The target is a nuclease-related domain-containing protein from Bacilli, or possibly one domain of it: MLERSFAHQQLRALKWRLPLDDDSKYYLERLERGFEGENEFSEILASYNTCTSIHDFTFEIDGSTRQIDTVFLSNNECILFEVKNYIGDFIYKEDEFYVYHNMQKIPSPVRQVDEASSKFRELLQRIGVRKSVRHYVVFINEEFHLYNAPDHLSIITRAQLRRVLDNLARNRDAVSDTTLQLKEKLLAHNIKDTRPAQVIYQYDHLKKNVFCYNDGTPLHLSGRNSFSCETCDLKTSVKEIVLETARDFSVIFPTEKITVPALIDFSGGVLTKHNLQKVLTEECVRHNKGRGTHYTLR

The starting design is an 80-residue minibinder: MTRLEQLMRTPRFRRALRRFRRFLERLRRRLPNREEYEVEAEYAENPDIGELVVFYGYLPSNRRRPWHLVVQFGRRDRDR

Predicted starting complex, target first:
């Protein structure tokens, strides 16, 4: 199950509460598309029981930091996947990738994963692990097309994905203890390096409400236990809205305690004391009773 | 040496602080009295989030309304 980076969570929490500058808006859009693709790939991988995986694996070797979207581990091998959620037409020419319609060159995802794979093999050598390593770029989006892709290129398109993964999983035993021990060794080297959101804000300038994430429409109660969006018709439970609001508060103000009065104010009074107390007590860790009551998220 | 003191030596910390001070200086130029902002930093650590530094920028005359910049650093303890 994937988690968003802190910078991603903070930008999502701020999106409808203040006007983000164009660079931040663009960055958030890339983070959303990237997470969507990686999460979809992760869900597909979770259907296979003959492998295990590490997502968002970041490691350091010789002062150089490398990040791999997915480390696939089976009893036989390690496979590194770089997941790209590109949309539209691209063309491969002279070992480079281009946007088809304007021929704008993009950084080669194949070269990127090849370089990361070389450093990953060095990591394995240093920790005393002898395992073969392969790598692929996965183009996860159904709307992706690449002209002139040679058949030797280490890429997998969405149309090929299940066939490739089925073949990797075919006639294999369940994940061994040795493979799980390798996973634990690798996780001990995992560095969760997230880039800062770099947004400067003041509490009074944040809009105080609860919002539909899809469109920013302020939400209001629809019945006893749900909120509804008048724009997209999505209904969301009071429980989900309270927890989302508490999480947003915590990533915007990470040194502040989560309290009922703080969340009432942060939501502009849309979340009531009763709803907040009920949900936070049931779903979070409560500290103190009476005066000084605050919560930490699970 | 405190963890905050260690982080203060990093290029990431210094760049973030310079950006934050430039932002506050632009605000100061618009004030009628040109009051100087003060900057404080607070370290926080959470196993799920990692290491954070929160920069606060405030006017001494109104400490209740600080500006915030949150900067995340990687976890050090997972290396050993």

The site comprises a target loop running through D193, T194, P196, Q198, I200, Y201 and Q202, the helical residues F6, D204 and H205, and a second loop carrying F253, P254 and T255. The binder meets it with its second helix and three strands. All structures and binding effects here are computed estimates awaiting experimental confirmation. Mutations are in the binder, and each variant is built on and compared with the best design so far, the incumbent.

Y56D is predicted to weaken binding. The strand 2 tyrosine hydrogen-bonds to target T255, whereas aspartate, probably too short, finds no stable partner. A new hydrogen bond from binder E42 to T255 does not compensate.

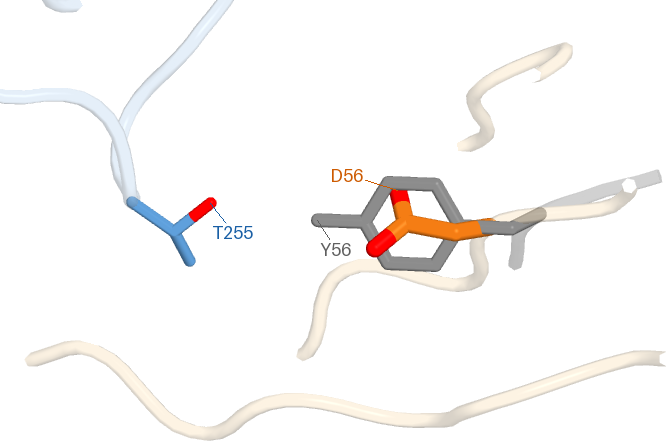
Y56D beside target T255, with the old side chain in gray, the new one in orange and target residues in blue. Only one of the repeated predictions is pictured each time, with dashes for its possible hydrogen bonds; the text goes by what most predictions agree on, which may be fewer bonds.

Once R19F is in the sequence, predicted affinity is higher. On helix 2, phenylalanine gives up arginine's hydrogen bond to target Q198 but still rests against that residue and also reaches target I200. Added nonpolar contact plausibly outweighs the polar loss. This variant becomes the incumbent.

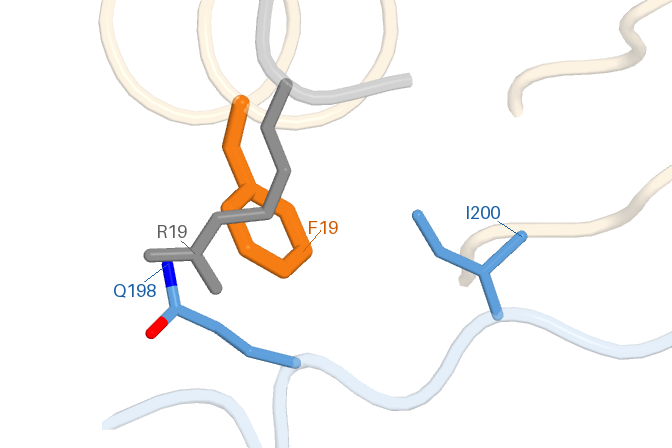
R19F with target Q198 and I200.

The model suggests that W67Y with R75T raises affinity. On strand 3, the smaller ring keeps target I200, Q202 and H205 but leaves Y201. Loop residue 75 loses a salt bridge to target D56 and now only grazes target I191 and K192. These losses do not explain the gain, and neither mutation is tested alone. Both are carried forward.

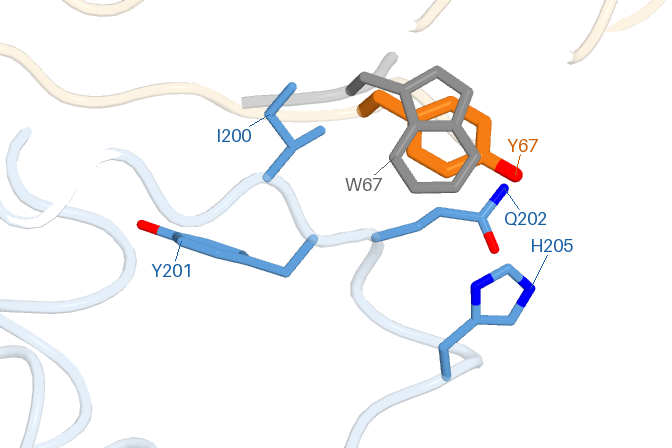
W67Y with target I200, Y201, Q202 and H205.

For R12F, the predicted shift in binding is sharply downward. The helix 2 arginine forms a salt bridge with target D193, hydrogen-bonds to the T194 backbone and touches P196. Phenylalanine retains only P196, suggesting that the charged tip matters here.

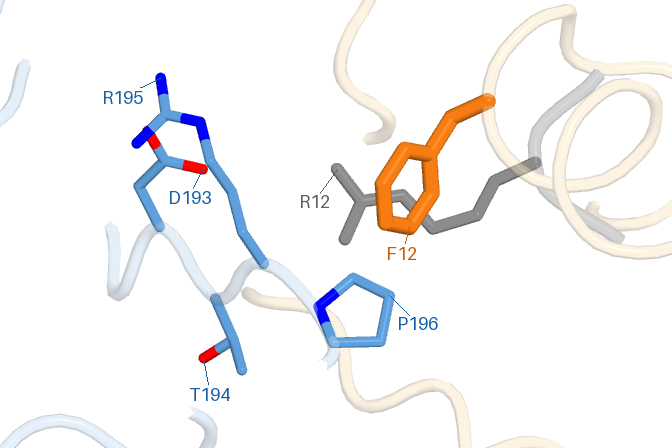
R12F with target D193, T194, R195 and P196.

With I49G, R63P and L69Y, the binder is expected to bind far less tightly. Glycine removes the strand 2 side chain that meets target F6, residue 63 has no steady contact in either form, and Y69 adds a hydrogen bond to target Q198. The binder shifts and its R12 disengages. Losing the F6 contact is a plausible but unisolated cause.

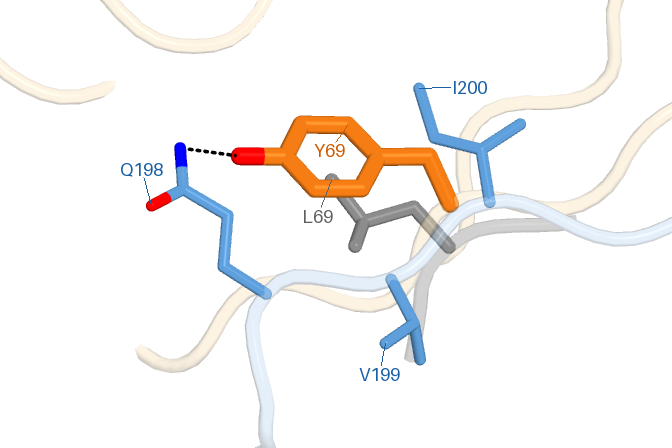
L69Y with target Q198, V199 and I200.

E42Y combined with R76M hurts predicted binding. The strand 1 tyrosine loses glutamate's contact with target T255, while loop residue 76 trades a hydrogen bond to target T65 for contact with target I191. Either change could be responsible.

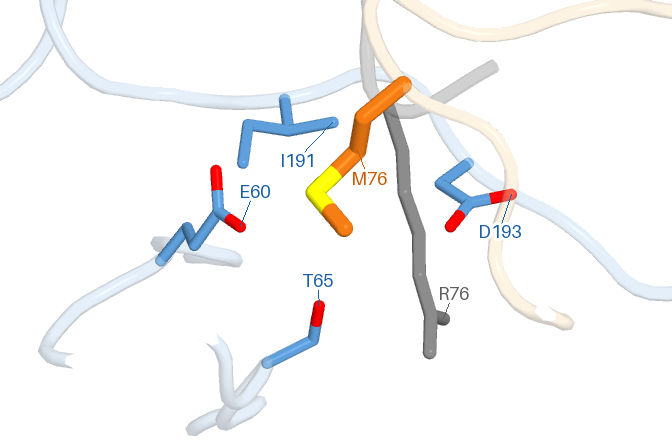
R76M with target E60, T65, I191 and D193.

R12L with L69W is predicted to weaken binding greatly. Leucine keeps none of R12's interactions. Tryptophan touches target I200 but no longer Q198, and binder F19 loses both. The result fits a need for arginine at 12, although the bulky indole may also displace its neighbors.

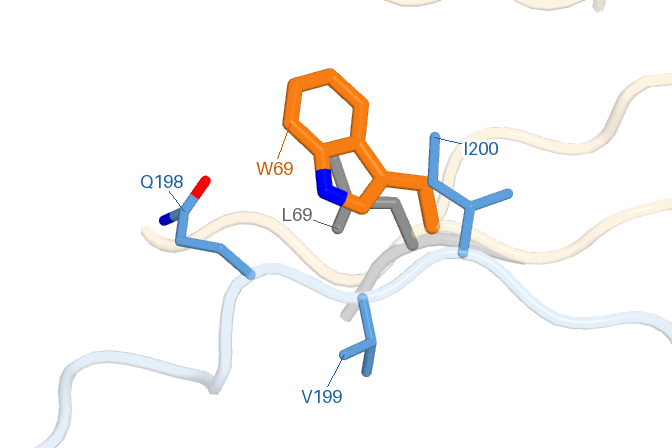
L69W with target Q198, V199 and I200.

Once R65Y is introduced, computed affinity is much lower. This loop residue keeps its backbone hydrogen bond to target Q202 and lies against target Y203 and D204, but tyrosine cannot form arginine's salt bridge with D204. Binder R12 also disengages, so the missing charge pair may help position the whole binder.

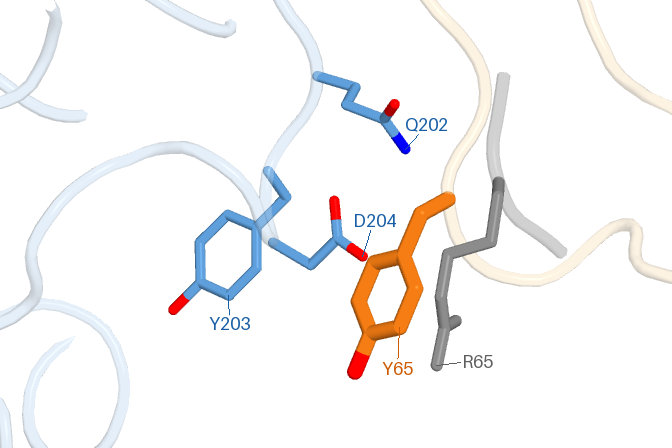
R65Y with target Q202, Y203 and D204.

The model suggests that H68M, Q72D and T75Q together lower affinity. Methionine preserves the backbone pairing with target Y201 and the contact with F253. Aspartate still hydrogen-bonds to target T194 but leaves F6 for R195 and P196, and Q75 has no steady partner. Binder R12 again lets go, perhaps because the new acid lies near target D193.

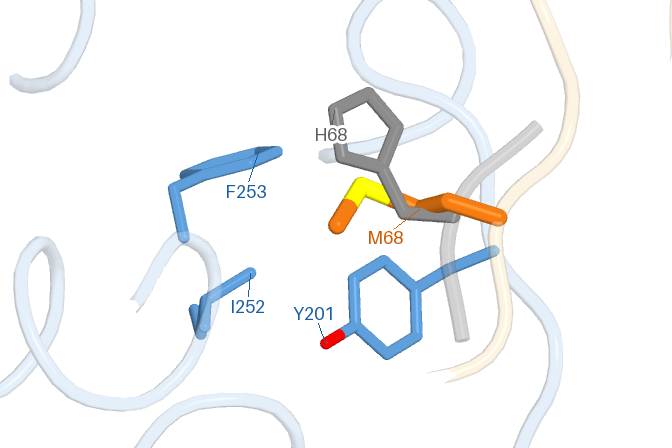
H68M with target Y201, I252 and F253.

For F20W with R76L, predicted binding falls steeply. In the incumbent, F20 rests on target I200 and R76 hydrogen-bonds to target T65. The variant cannot be placed reliably on the target, so its contacts offer no explanation.

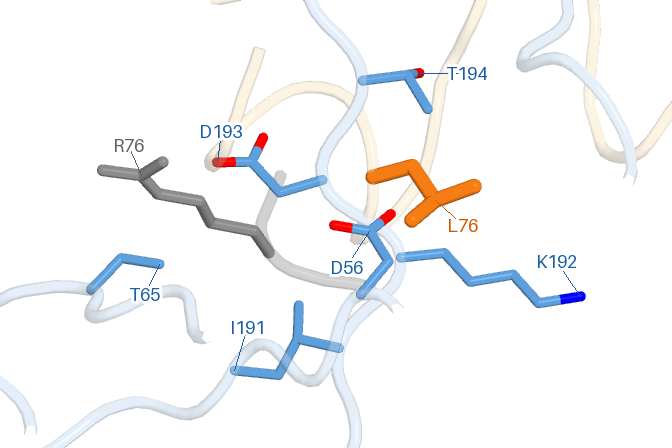
R76L, overlaid on the incumbent's pose, with target D56, T65, I191, K192, D193 and T194.

With A16Q, Y56R and L69Y, the binder is expected to bind more tightly. Q16 brushes target P196 and Q198, which alanine does not steadily reach. R56 keeps the hydrogen bond to target T255, consistent with a need for a long polar side chain. Y69 covers target Q198 and I200 as leucine does, and binder V70 gains a backbone hydrogen bond to target Q10. Credit cannot be divided, but L69Y alone seems unlikely to explain the earlier loss alongside I49G and R63P. All three mutations join the incumbent.

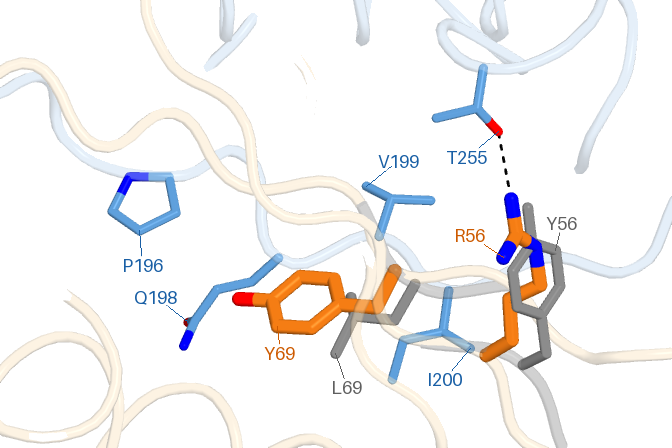
L69Y and Y56R with target P196, Q198, V199, I200 and T255.

F19Y makes little difference to predicted binding. The ring still spans target Q198 and I200, and a new hydrogen bond to the Q198 backbone brings no clear benefit, possibly because it only replaces one to water. F19 stays.

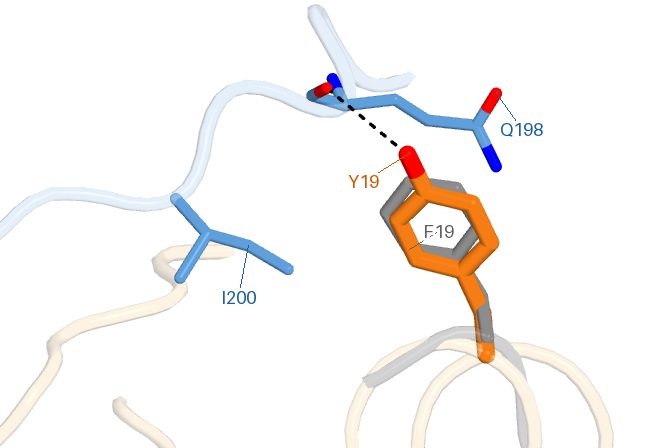
F19Y with target Q198 and I200.

F23M is predicted to have essentially no effect. Methionine takes over the helix 2 contact with target I200, and small gains and losses elsewhere appear to cancel. The position seems not to need a ring, but the incumbent stands.

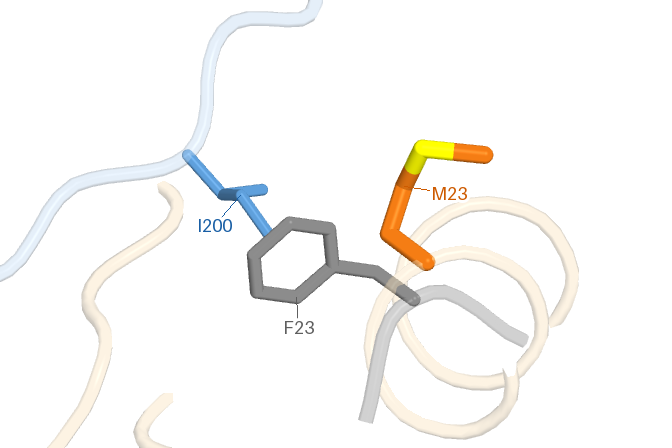
F23M with target I200.

Once V54T is in place, computed affinity is about unchanged. Threonine, similar in shape to valine but more polar, sits more loosely against target P254 and T255 at no evident cost. V54 is retained.

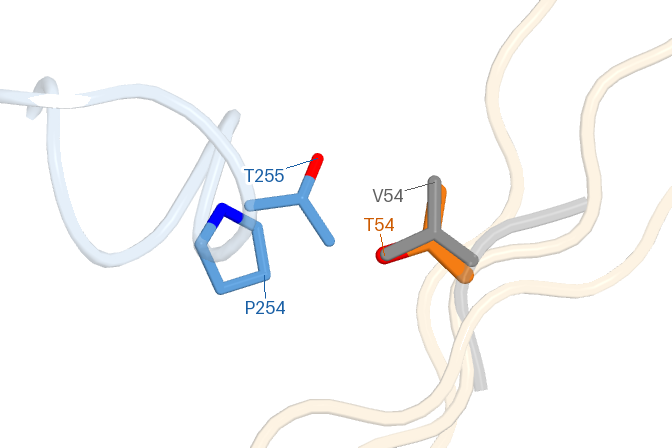
V54T with target P254 and T255.

The model suggests that F19L, L52E and R80D leave affinity far lower. Leucine at 19 keeps target Q198 but misses I200. Glutamate at 52 places a charge against the nonpolar target F6 and P254, while residue 80 has no steady contact before or after. Lost cover of I200 and a partly buried charge could both contribute.

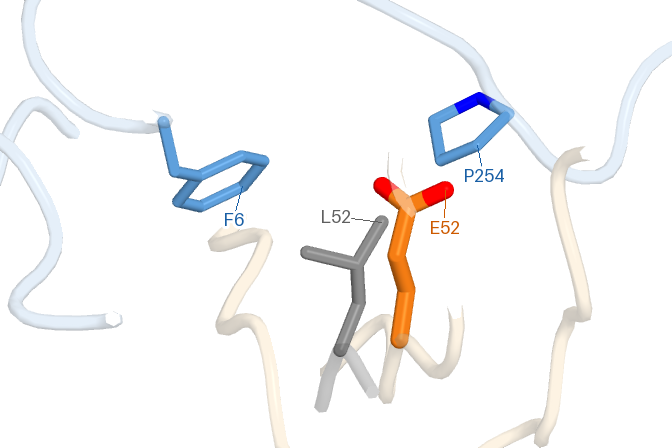
L52E with target F6 and P254.

For G74P, predicted binding shows no clear shift. The loop proline settles against target D193, which glycine only skims, and binder T75 gains a backbone pairing with target K192. These additions yield no evident advantage, and the mutation is not kept.

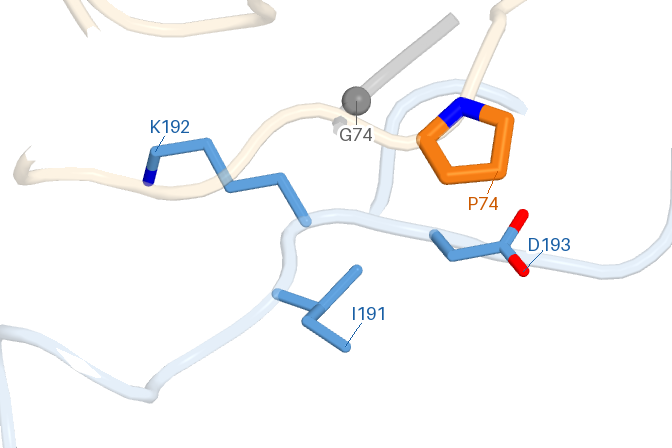
G74P with target I191, K192 and D193.

With F19H, F20W and Y67H, the binder is expected to bind much less tightly. H19 loses target I200 and H67 loses target H205, while W20 still touches I200. Binder V54 and the V70 hydrogen bond also disengage. The smaller, more polar histidines may cover the site poorly, though W20 could share responsibility.

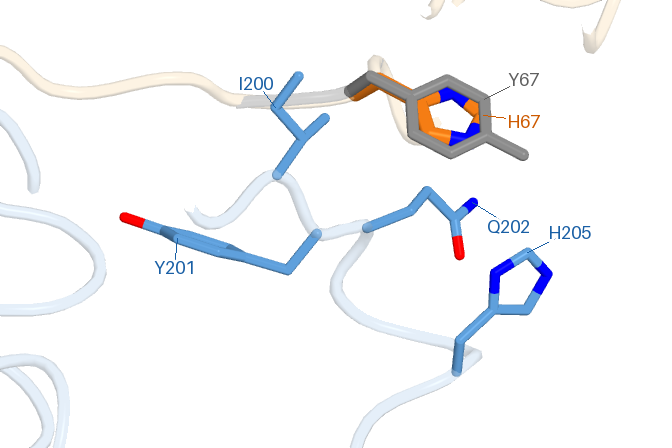
Y67H with target I200, Y201, Q202 and H205.

The best design carries A16Q, R19F, Y56R, W67Y, L69Y and R75T. It has a confidently modelled interface and is predicted to bind far better than the start.

Its sequence is: MTRLEQLMRTPRFRRQLRFFRRFLERLRRRLPNREEYEVEAEYAENPDIGELVVFRGYLPSNRRRPYHYVVQFGTRDRDR

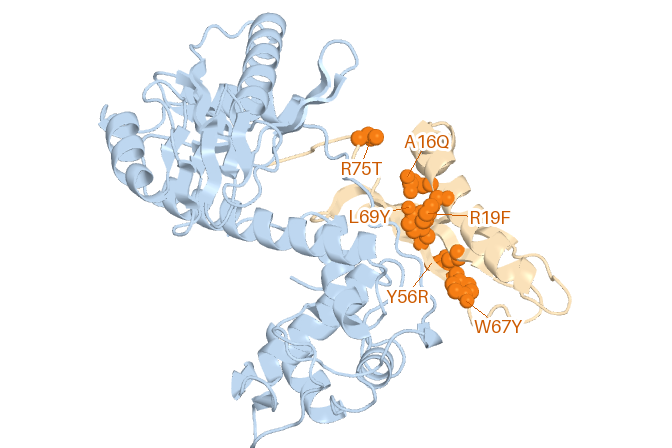
The final complex, with the target in pale blue, the binder in pale orange and side chains that differ from the start as orange spheres.

The predictions favor a nonpolar, largely aromatic cluster around target I200, formed by binder positions 19, 20, 23, 67 and 69. Position 19 does best with phenylalanine or tyrosine, 23 accepts methionine, and tyrosine serves at 67 and 69. Binder H68 pairs its backbone with target Y201, while I49, L52 and V70 supply hydrophobic cover for target F6 and P254, and 54 tolerates threonine.

Around this core, the predictions favor long polar side chains: arginine at 65 for target D204, tyrosine or arginine at 56 for target T255, and arginine at 12 for the target D193–T194 segment, although in the final model R12 keeps only its hydrogen bond to the T194 backbone. The clearest changes to avoid are phenylalanine at 12, tyrosine at 65 and aspartate at 56. Tryptophan at 20 or 69, glycine at 49, glutamate at 52, leucine or histidine at 19 and histidine at 67 are also suspect, but appear only alongside other mutations.